A binder at this site had to cover hydrophobic side chains on a largely helical surface while accommodating the charged and polar groups set among them. The target was the Na+-translocating membrane potential-generating system MpsC domain-containing protein from Planctopirus, and the sequence used may be just one domain of it.

Target sequence: MPPKTKSMEQQVKDVITRFQLEMSGHAPTKVTVTLDQATLIVTLIDALSPVEVTLSQTETGAAQVQEYHNRLFMCSLPALREELQRVTGVAIQDAAVEFETDNGVVTHTFVNGTVIQLFRLASGIPASKWTGEISSS

The starting design was a 92-residue minibinder: RRRRRRRRRRVKRELISFIESYLNLLLSLIDRRSSENGNSEKAKKTKEKLEKAVDEFLEVIDDSDGDVKDLYKKNSKVLKELDDIALEFLEN

Folding the sequences together gives this model.
């Protein structure tokens, strides 16, 4: 019998993966999420298309690809905030002093195709809700 | 209502700017590989396909009455198309 529900962690992975594919046209091969207190840490592996990896072989191309992906992330952020709040029940902060940002997030794109995203949540999430077990029955 | 319309208009402008920047990156890549490989006719046709795809996107997104989600979907669709066109040139 298949699992009845996905964990909150898996639902967050699915949201991030869907937004990355919708915005860039290229799905990452792996999305890892970690929740440390109120900080959501997301790592996307192979988030650049083969064309973008090729463009990144020069210093100028790398800078342009990195800026492009950062801009795409920021354009998607209002919708992403809404969906992450729907899944977790917790808002992303409007600003985060810890990140020195006025939107509560940080993103960075590496030339090897790894993307890091940080989200400062309004509150932490209990581990039992985050990892939720499927084996109750 | 006016906030929603202003946000949509800002997102549209930002997406257009991103697509135009991405096109310029692809055109430069095609030119560099064409110079290295001596395939100028194929490169010319590929660049024309890329430019045409962006022109069509600009017309579609300019006329769009959809919400911000629709703008993101249109942007993703053209990005996929641009990548496919460029990849075909790079693999052949």
């Amino acid at each position: 019998m298949p699992p009845k529900t996905k964990s909150m962690e898996q639902q967050v992975k699915d949201v991030i993966t869907r937004f990355q594919l919708e915005m860039s046209g290229h799905a990452p091969t792996k999305v890892t999420v970690t929740l440390d207190q109120a900080t959501l840490i997301v790592t996307l592996i192979d988030a650049l298309s083969p064309v973008e990896v090729t463009l990144s072989q020069t210093e100028t191309g790398a800078a342009q690809v990195q800026e492009y992906h950062n801009r795409l992330f920021m354009c998607s952020l209002p919708a992403l905030r809404e969906e992450l709040q729907r899944v977790t029940g917790v808002a992303i902060q409007d600003a985060a002093v810890e990140f020195e940002t006025d939107n509560g997030v940080v993103t960075h794109t590496f030339v090897n195709g790894t993307v890091i995203q940080l989200f400062r949540l309004a509150s932490g999430i209990p581990a039992s809700k985050w990892t939720g077990e499927i084996s109750s029955s | 209502r006016r906030r929603r319309r202003r946000r949509r208009r800002r997102v549209k402008r930002e997406l257009i700017s991103f697509i135009e920047s991405y096109l310029n990156l692809l055109l430069s890549l095609i030119d560099r590989r064409s110079s290295e490989n001596g395939n100028s006719e194929k490169a010319k046709k590929t660049k024309e396909k890329l430019e045409k795809a962006v022109d069509e996107f600009l017309e579609v997104i300019d006329d769009s009455d959809g919400d911000v989600k629709d703008l993101y979907k249109k942007n993703s669709k053209v990005l996929k198309e641009l990548d496919d066109i460029a990849l075909e040139f790079l693999e052949n």

Nothing was measured in a lab: all structures were computed, and each effect was judged from a model's assessment of the predicted interface.

At the start, binder helix 1 ran from target C75 past R71, L72 and Y68 to Q64 and L55. Helix 3 met the target around L21 to S24 and again at S49 and V51. Each mutant was built from, and compared with, the working design, meaning the best one found up to that point.

The first mutant, L87Q, changed a helix 3 leucine that rested on target V51. The substitution was predicted to be harmless but brought no gain, and it was not kept. Glutamine only grazed target P50 and V51, suggesting that the leucine's contact had contributed little.

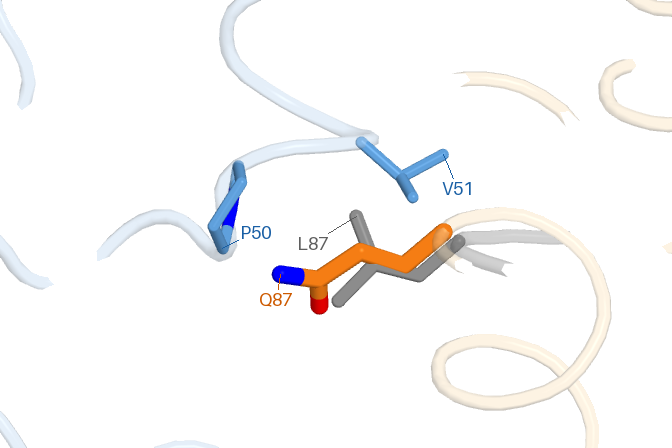
L87Q beside target P50 and V51, with the old side chain in gray, the new one in orange and target residues in blue. Throughout, dashed lines are the polar contacts of just the one model drawn; the text goes by what most predictions agree on, which may be fewer bonds.

S76K and L79A were made together in helix 3. Binder S76 had lain against target E22 and hydrogen-bonded to the backbone of L21 and E22, while binder L79 touched target S24. The predicted effect was negative. The mutant could not be placed reliably on the target. Lysine may have been too long for the serine's niche, though neither substitution was tested alone.

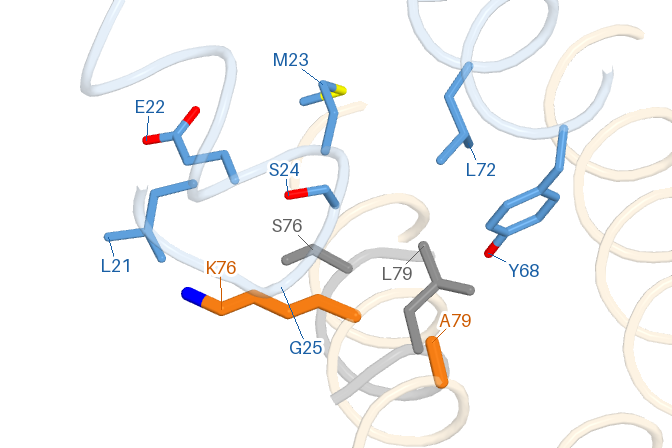
S76K and L79A with target L21 to G25, Y68 and L72.

A86F enlarged a helix 3 alanine that sat against target V51. This mutant was predicted to bind more weakly. No dependable binding geometry emerged, possibly because the helix passed too close to the target there to admit a ring.

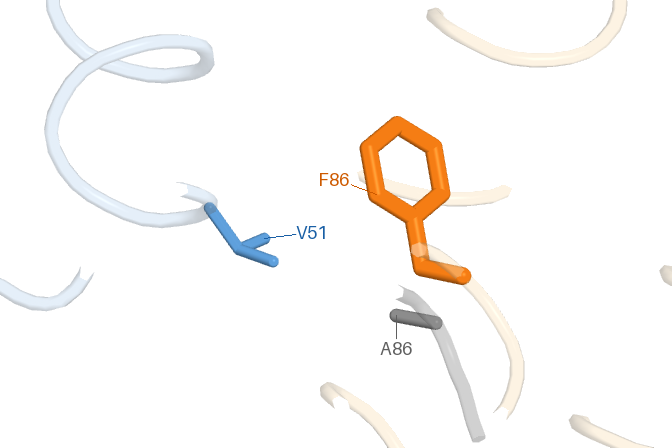
A86F next to target V51.

In helix 1, F18I replaced a phenylalanine that contacted target R71, L72 and C75. It was predicted to strengthen binding greatly, and the mutant became the working design. Isoleucine nestled against target Y68, R71 and L72. Binder E14 gained a salt bridge to target R71, and binder D83 reached target V51, although it also came near the like charge of target E52. The smaller, branched side chain probably let both helices settle better while keeping this patch covered.

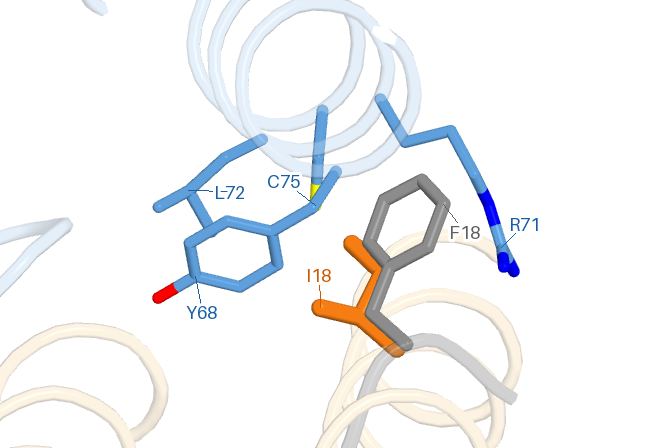
F18I among target Y68, R71, L72 and C75.

Farther along helix 1, L25R exchanged a leucine lying on target Q64 for arginine. The substitution was predicted to be severely damaging. Arginine still touched Q64, and binder D83 was no longer close to target E52, so the contacts did not explain the loss. One possibility was the cost of partly shielding a charge from water.

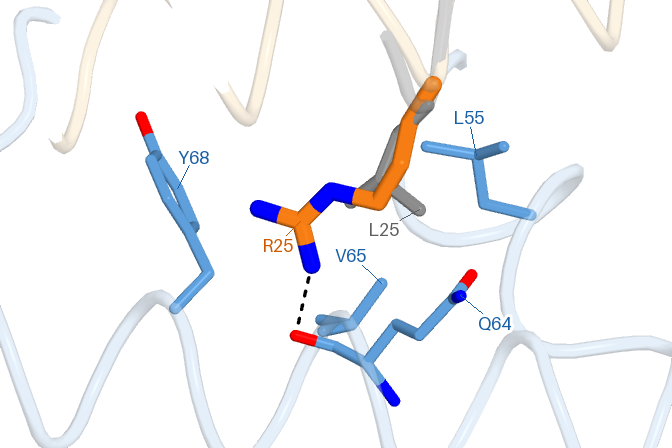
L25R with target L55, Q64, V65 and Y68.

The next mutant paired R7Q with L90R. Binder R7, early in helix 1, had formed a salt bridge with target E82, and binder L90, late in helix 3, had leaned on target T54. Together the substitutions were predicted to be harmful. Glutamine lost the salt bridge and just brushed target P78 and A79. Arginine stayed on target T54 and hydrogen-bonded to it and to the P50 backbone. Either the missing ion pair or the missing leucine could have outweighed those bonds.

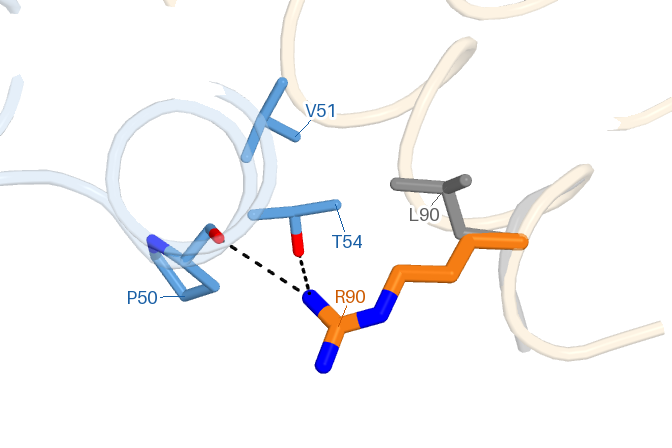
L90R near target P50, V51 and T54.

V11K and L90Q altered a helix 1 valine that skimmed target C75 and, again, the leucine on target T54. The pair was predicted to weaken binding. Lysine hydrogen-bonded to the target C75 backbone and glutamine to T54, while binder S21 and Y22 gained bonds to target R71 and E52, respectively. However, binder L29 left target T54 and binder D83 left target V51. Exposed hydrogen bonds compete with water and may have been poor compensation for that packing.

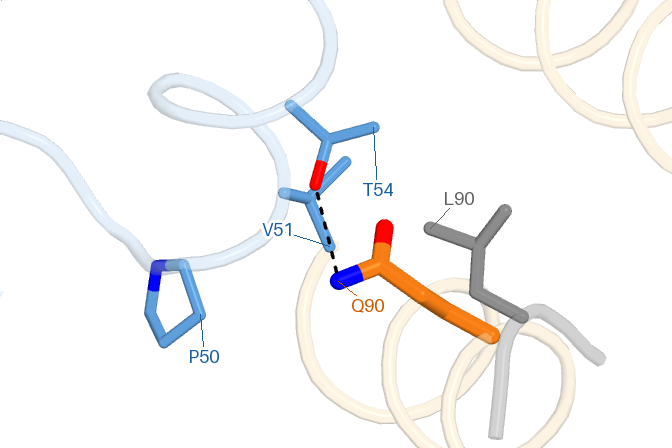
L90Q alongside target P50, V51 and T54.

L90N then changed only the leucine on target T54. Its predicted effect was negative. Asparagine scarcely reached T54, and binder D83 again lost contact with target V51. Taken with the arginine and glutamine mutants, this suggested that a nonpolar side chain helped seat the end of helix 3.

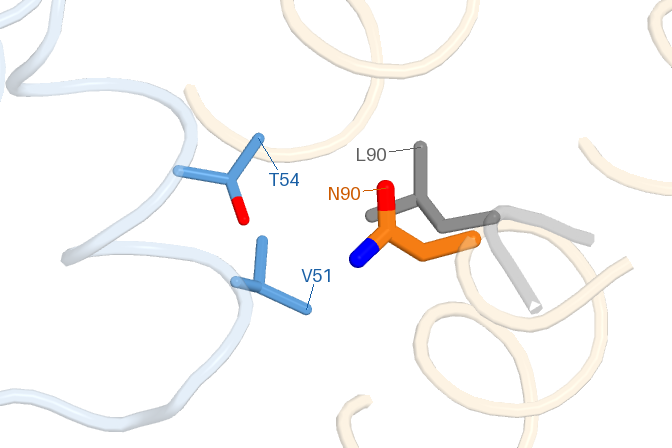
L90N with target V51 and T54.

I18E was combined with L90F, replacing the isoleucine against target Y68, R71 and L72 and the leucine against target T54. The mutant was predicted to bind far more weakly, and its position on the target was too uncertain to assign contacts. Burying a carboxylate at binder position 18 was a plausible cause, even with target R71 nearby, but the phenylalanine could also have contributed.

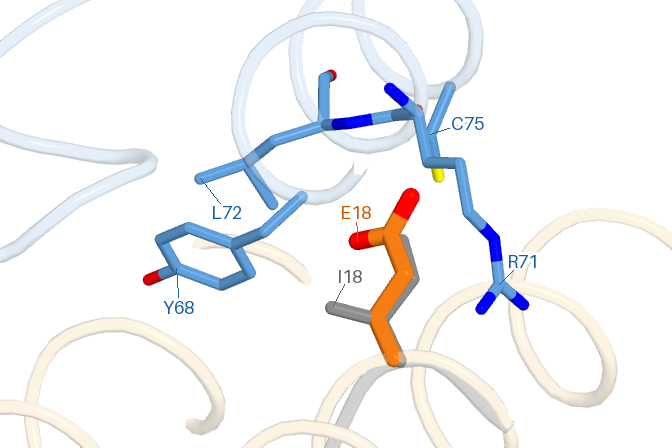
I18E laid onto the earlier design's pose, with target Y68, R71, L72 and C75.

Y22G and L87Q removed a helix 1 tyrosine lying against target E52 and Y68 and changed the leucine on target V51. The predicted effect was strongly negative, and the model found no convincing arrangement for the complex. Because L87Q had been tolerated in the starting design, suspicion fell on Y22G, which took away a broad ring and put a flexible residue within a helix.

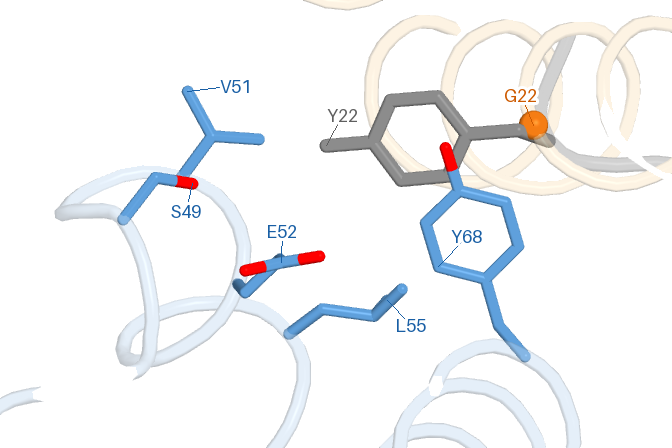
Y22G amid target S49, V51, E52, L55 and Y68.

E20R reversed the charge of a helix 1 residue that had no consistent target partner. It was predicted to be tolerated, and the F18I mutant remained the working design. Arginine found no lasting partner either, as expected for a position facing solvent.

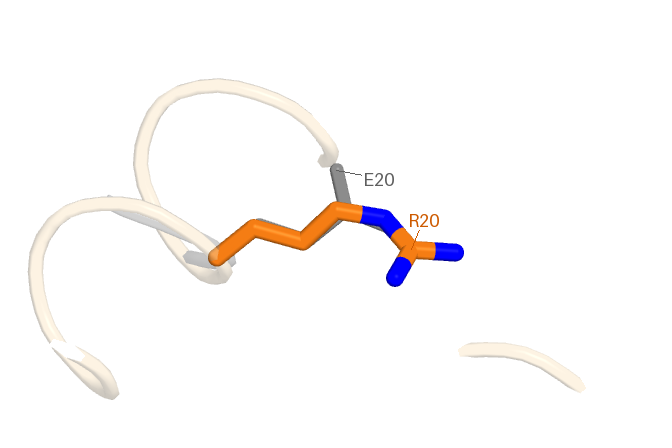
E20R, with no target residue close enough to draw.

Y72F and L79A trimmed two helix 3 side chains. Binder Y72 had touched target M23, S76 and A79 and hydrogen-bonded to the target C75 backbone; binder L79 had contacted target S24 and Y68. The combination was predicted to be advantageous, and both substitutions were carried forward. Phenylalanine gave up the hydrogen bond but fitted against target M23, C75, S76 and A79, while alanine only lightly met target S24 and Y68. Less bulk may have eased the fit, although the gain could not be assigned to either change. The result also made lysine the likelier problem in the earlier S76K and L79A mutant.

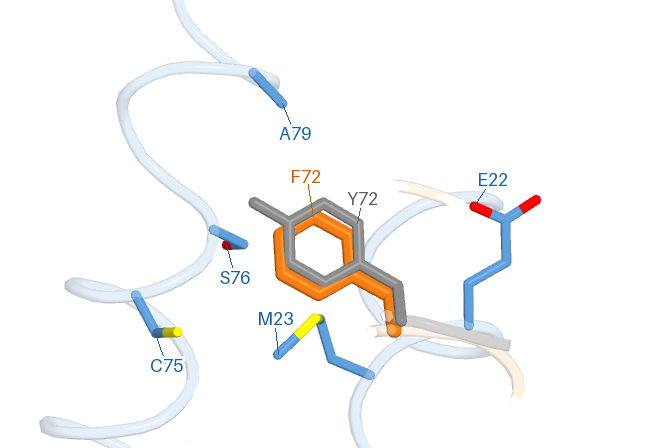
Y72F surrounded by target E22, M23, C75, S76 and A79.

L25T and R32H both fell in helix 1, where the leucine now touched target L55 and Q64 and the arginine had no regular contact. They were predicted to be harmless, without improving on the working design. Threonine kept both contacts and histidine remained unengaged. Position 25 apparently could accept a smaller, uncharged side chain.

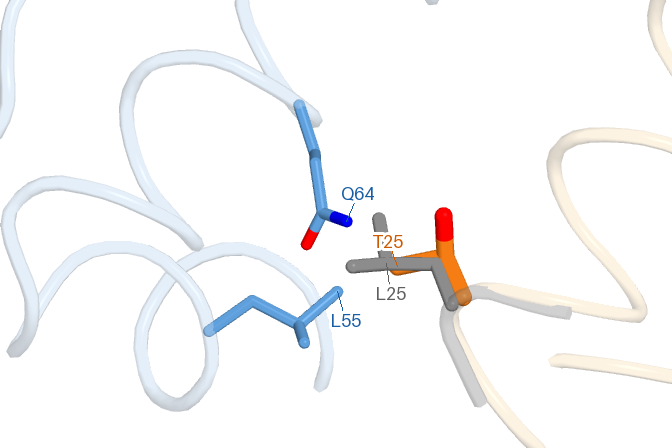
L25T beside target L55 and Q64.

R7E came with A86G. Binder R7 had rested on target P78 and paired with target E82, and binder A86 had sat on target V51. The predicted effect was positive, so this mutant became the working design. Glutamate kept the P78 contact without the salt bridge, and glycine hardly touched V51. Binder R10 gained a hydrogen bond to the target C75 backbone and binder D83 settled against target S49, while binder L87 left V51. A small repositioning of the helices may have been responsible, but the two contributions were not separated.

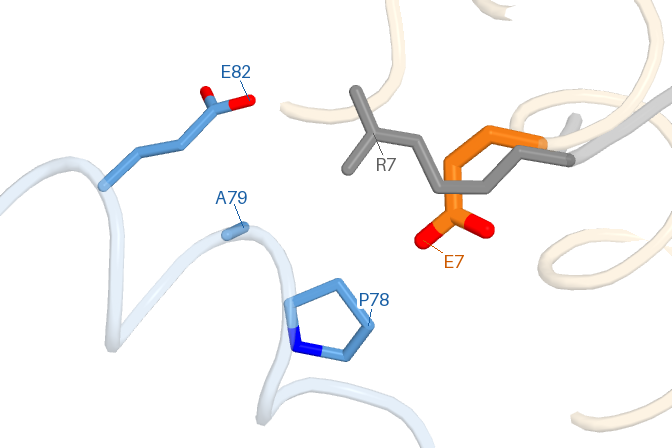
R7E near target P78, A79 and E82.

K80Q neutralized a helix 3 lysine lying over target G25. The predicted effect was neutral, and lysine was retained. Glutamine preserved the G25 contact, though binder E7 slipped off target P78. The positive charge at position 80 therefore seemed dispensable.

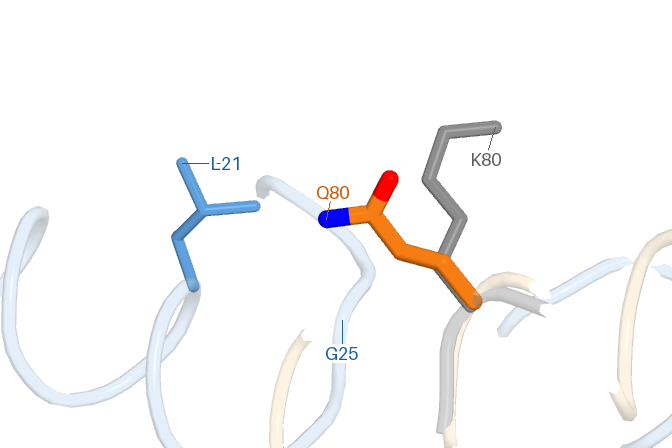
K80Q with target L21 and G25.

L25R and G86A replaced the leucine on target Q64 and restored alanine where glycine had skimmed target V51. This mutant was predicted to bind much more weakly. Arginine touched and hydrogen-bonded to Q64, and alanine regained V51. Farther away, binder F72 traded target F19 and A79 for C75, and binder R10 lost its backbone bond. Given its earlier result, L25R was the likelier main cause.

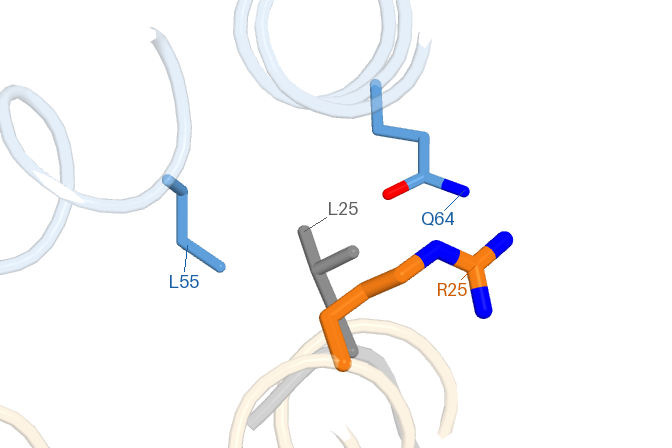
L25R next to target L55 and Q64.

S17V and K80N changed a helix 1 serine hydrogen-bonded to target R71 and the lysine over target G25. The pair was predicted to be damaging. Valine made only glancing contact with R71, as did asparagine with target S24 and G25. The salt bridge from binder E14 to target R71 disappeared, along with the contact between binder A79 and target S24. Serine may have helped orient R71, although asparagine's short reach could also have mattered.

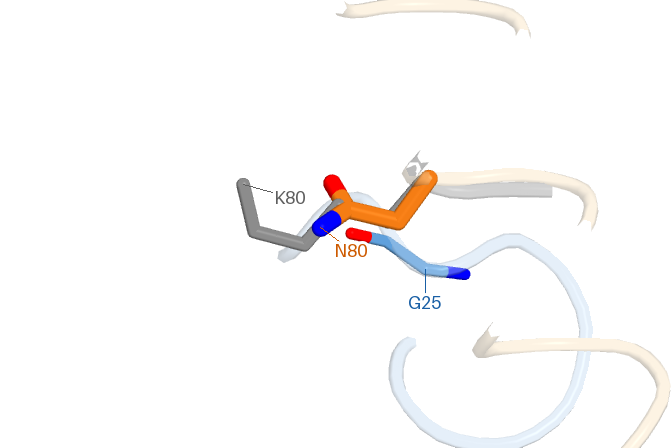
K80N beside target G25.

S76T and A79N enlarged two helix 3 residues. Binder S76 had touched target E22 and hydrogen-bonded to the L21 and E22 backbone, and binder A79 had met target S24. These substitutions were predicted to weaken binding. Threonine bonded to the E22 backbone but not to L21, asparagine kept S24 and added a hydrogen bond to target Y68, and binder F72 lost target F19. Extra bulk at either position may have disturbed a close fit.

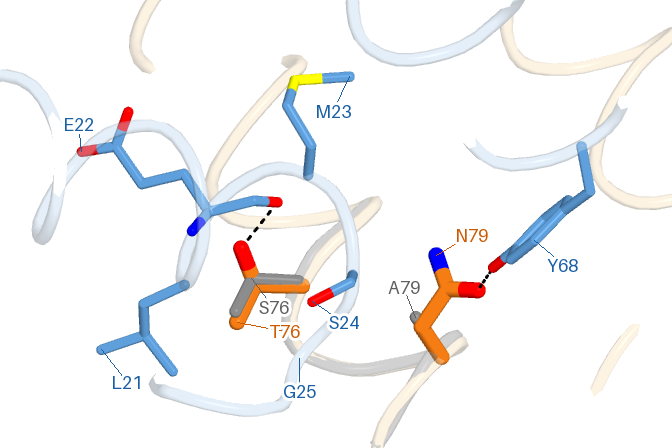
S76T and A79N with target L21 to G25 and Y68.

L25R was also made alone in this working design, where the leucine still lay on target Q64. It was predicted to be very harmful. Arginine touched and hydrogen-bonded to Q64, binder S76 changed how it bonded to the target E22 backbone, and binder A79 came off target S24. The large penalty thus did not require G86A, and probably reflected a poor match between this spot and a long, charged side chain.

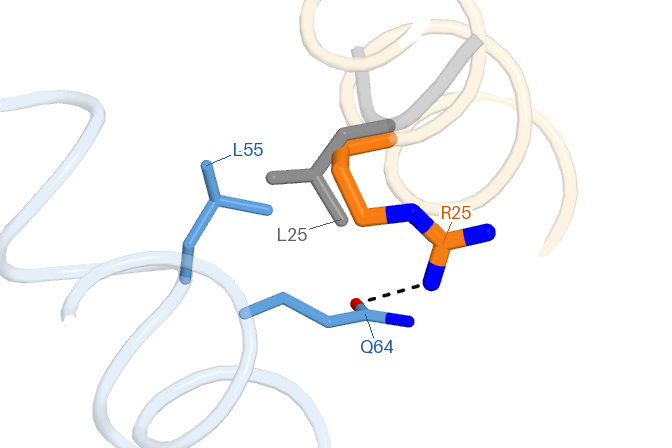
L25R alongside target L55 and Q64.

The best design overall carried R7E, F18I, Y72F, L79A and A86G. Its interface was modelled with confidence, and it was predicted to bind far more tightly than the starting design.

Final sequence: RRRRRRERRRVKRELISIIESYLNLLLSLIDRRSSENGNSEKAKKTKEKLEKAVDEFLEVIDDSDGDVKDLFKKNSKVAKELDDIGLEFLEN

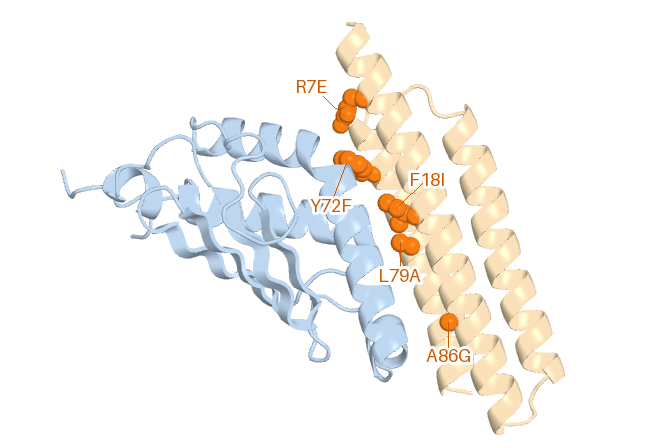
The whole final complex, with the target in pale blue, the binder in pale orange and side chains that differ from the start as orange spheres.

On binder helix 1, the predictions favored a compact hydrophobic residue at position 18, with isoleucine against target Y68, R71 and L72 giving the clearest gain. They also supported keeping binder Y22 on target E52 and Y68, an uncharged leucine or threonine at position 25, and binder E14 and S17 as polar partners for target R71. On helix 3, they favored phenylalanine at 72 near target F19 and M23, small residues at 76, 79 and 86, and leucine at 90 against target V51 and T54. Several of these preferences rested on paired substitutions, while binder positions 20, 80 and 87 each tolerated a single change.

The predictions argued against arginine at binder position 25, a ring at 86 and polar residues at 90, and less directly against glutamate at 18, glycine at 22 and added bulk at 76. Overall they favored well-fitting side chains over extra hydrogen bonds, which repeatedly appeared in mutants predicted to bind more weakly.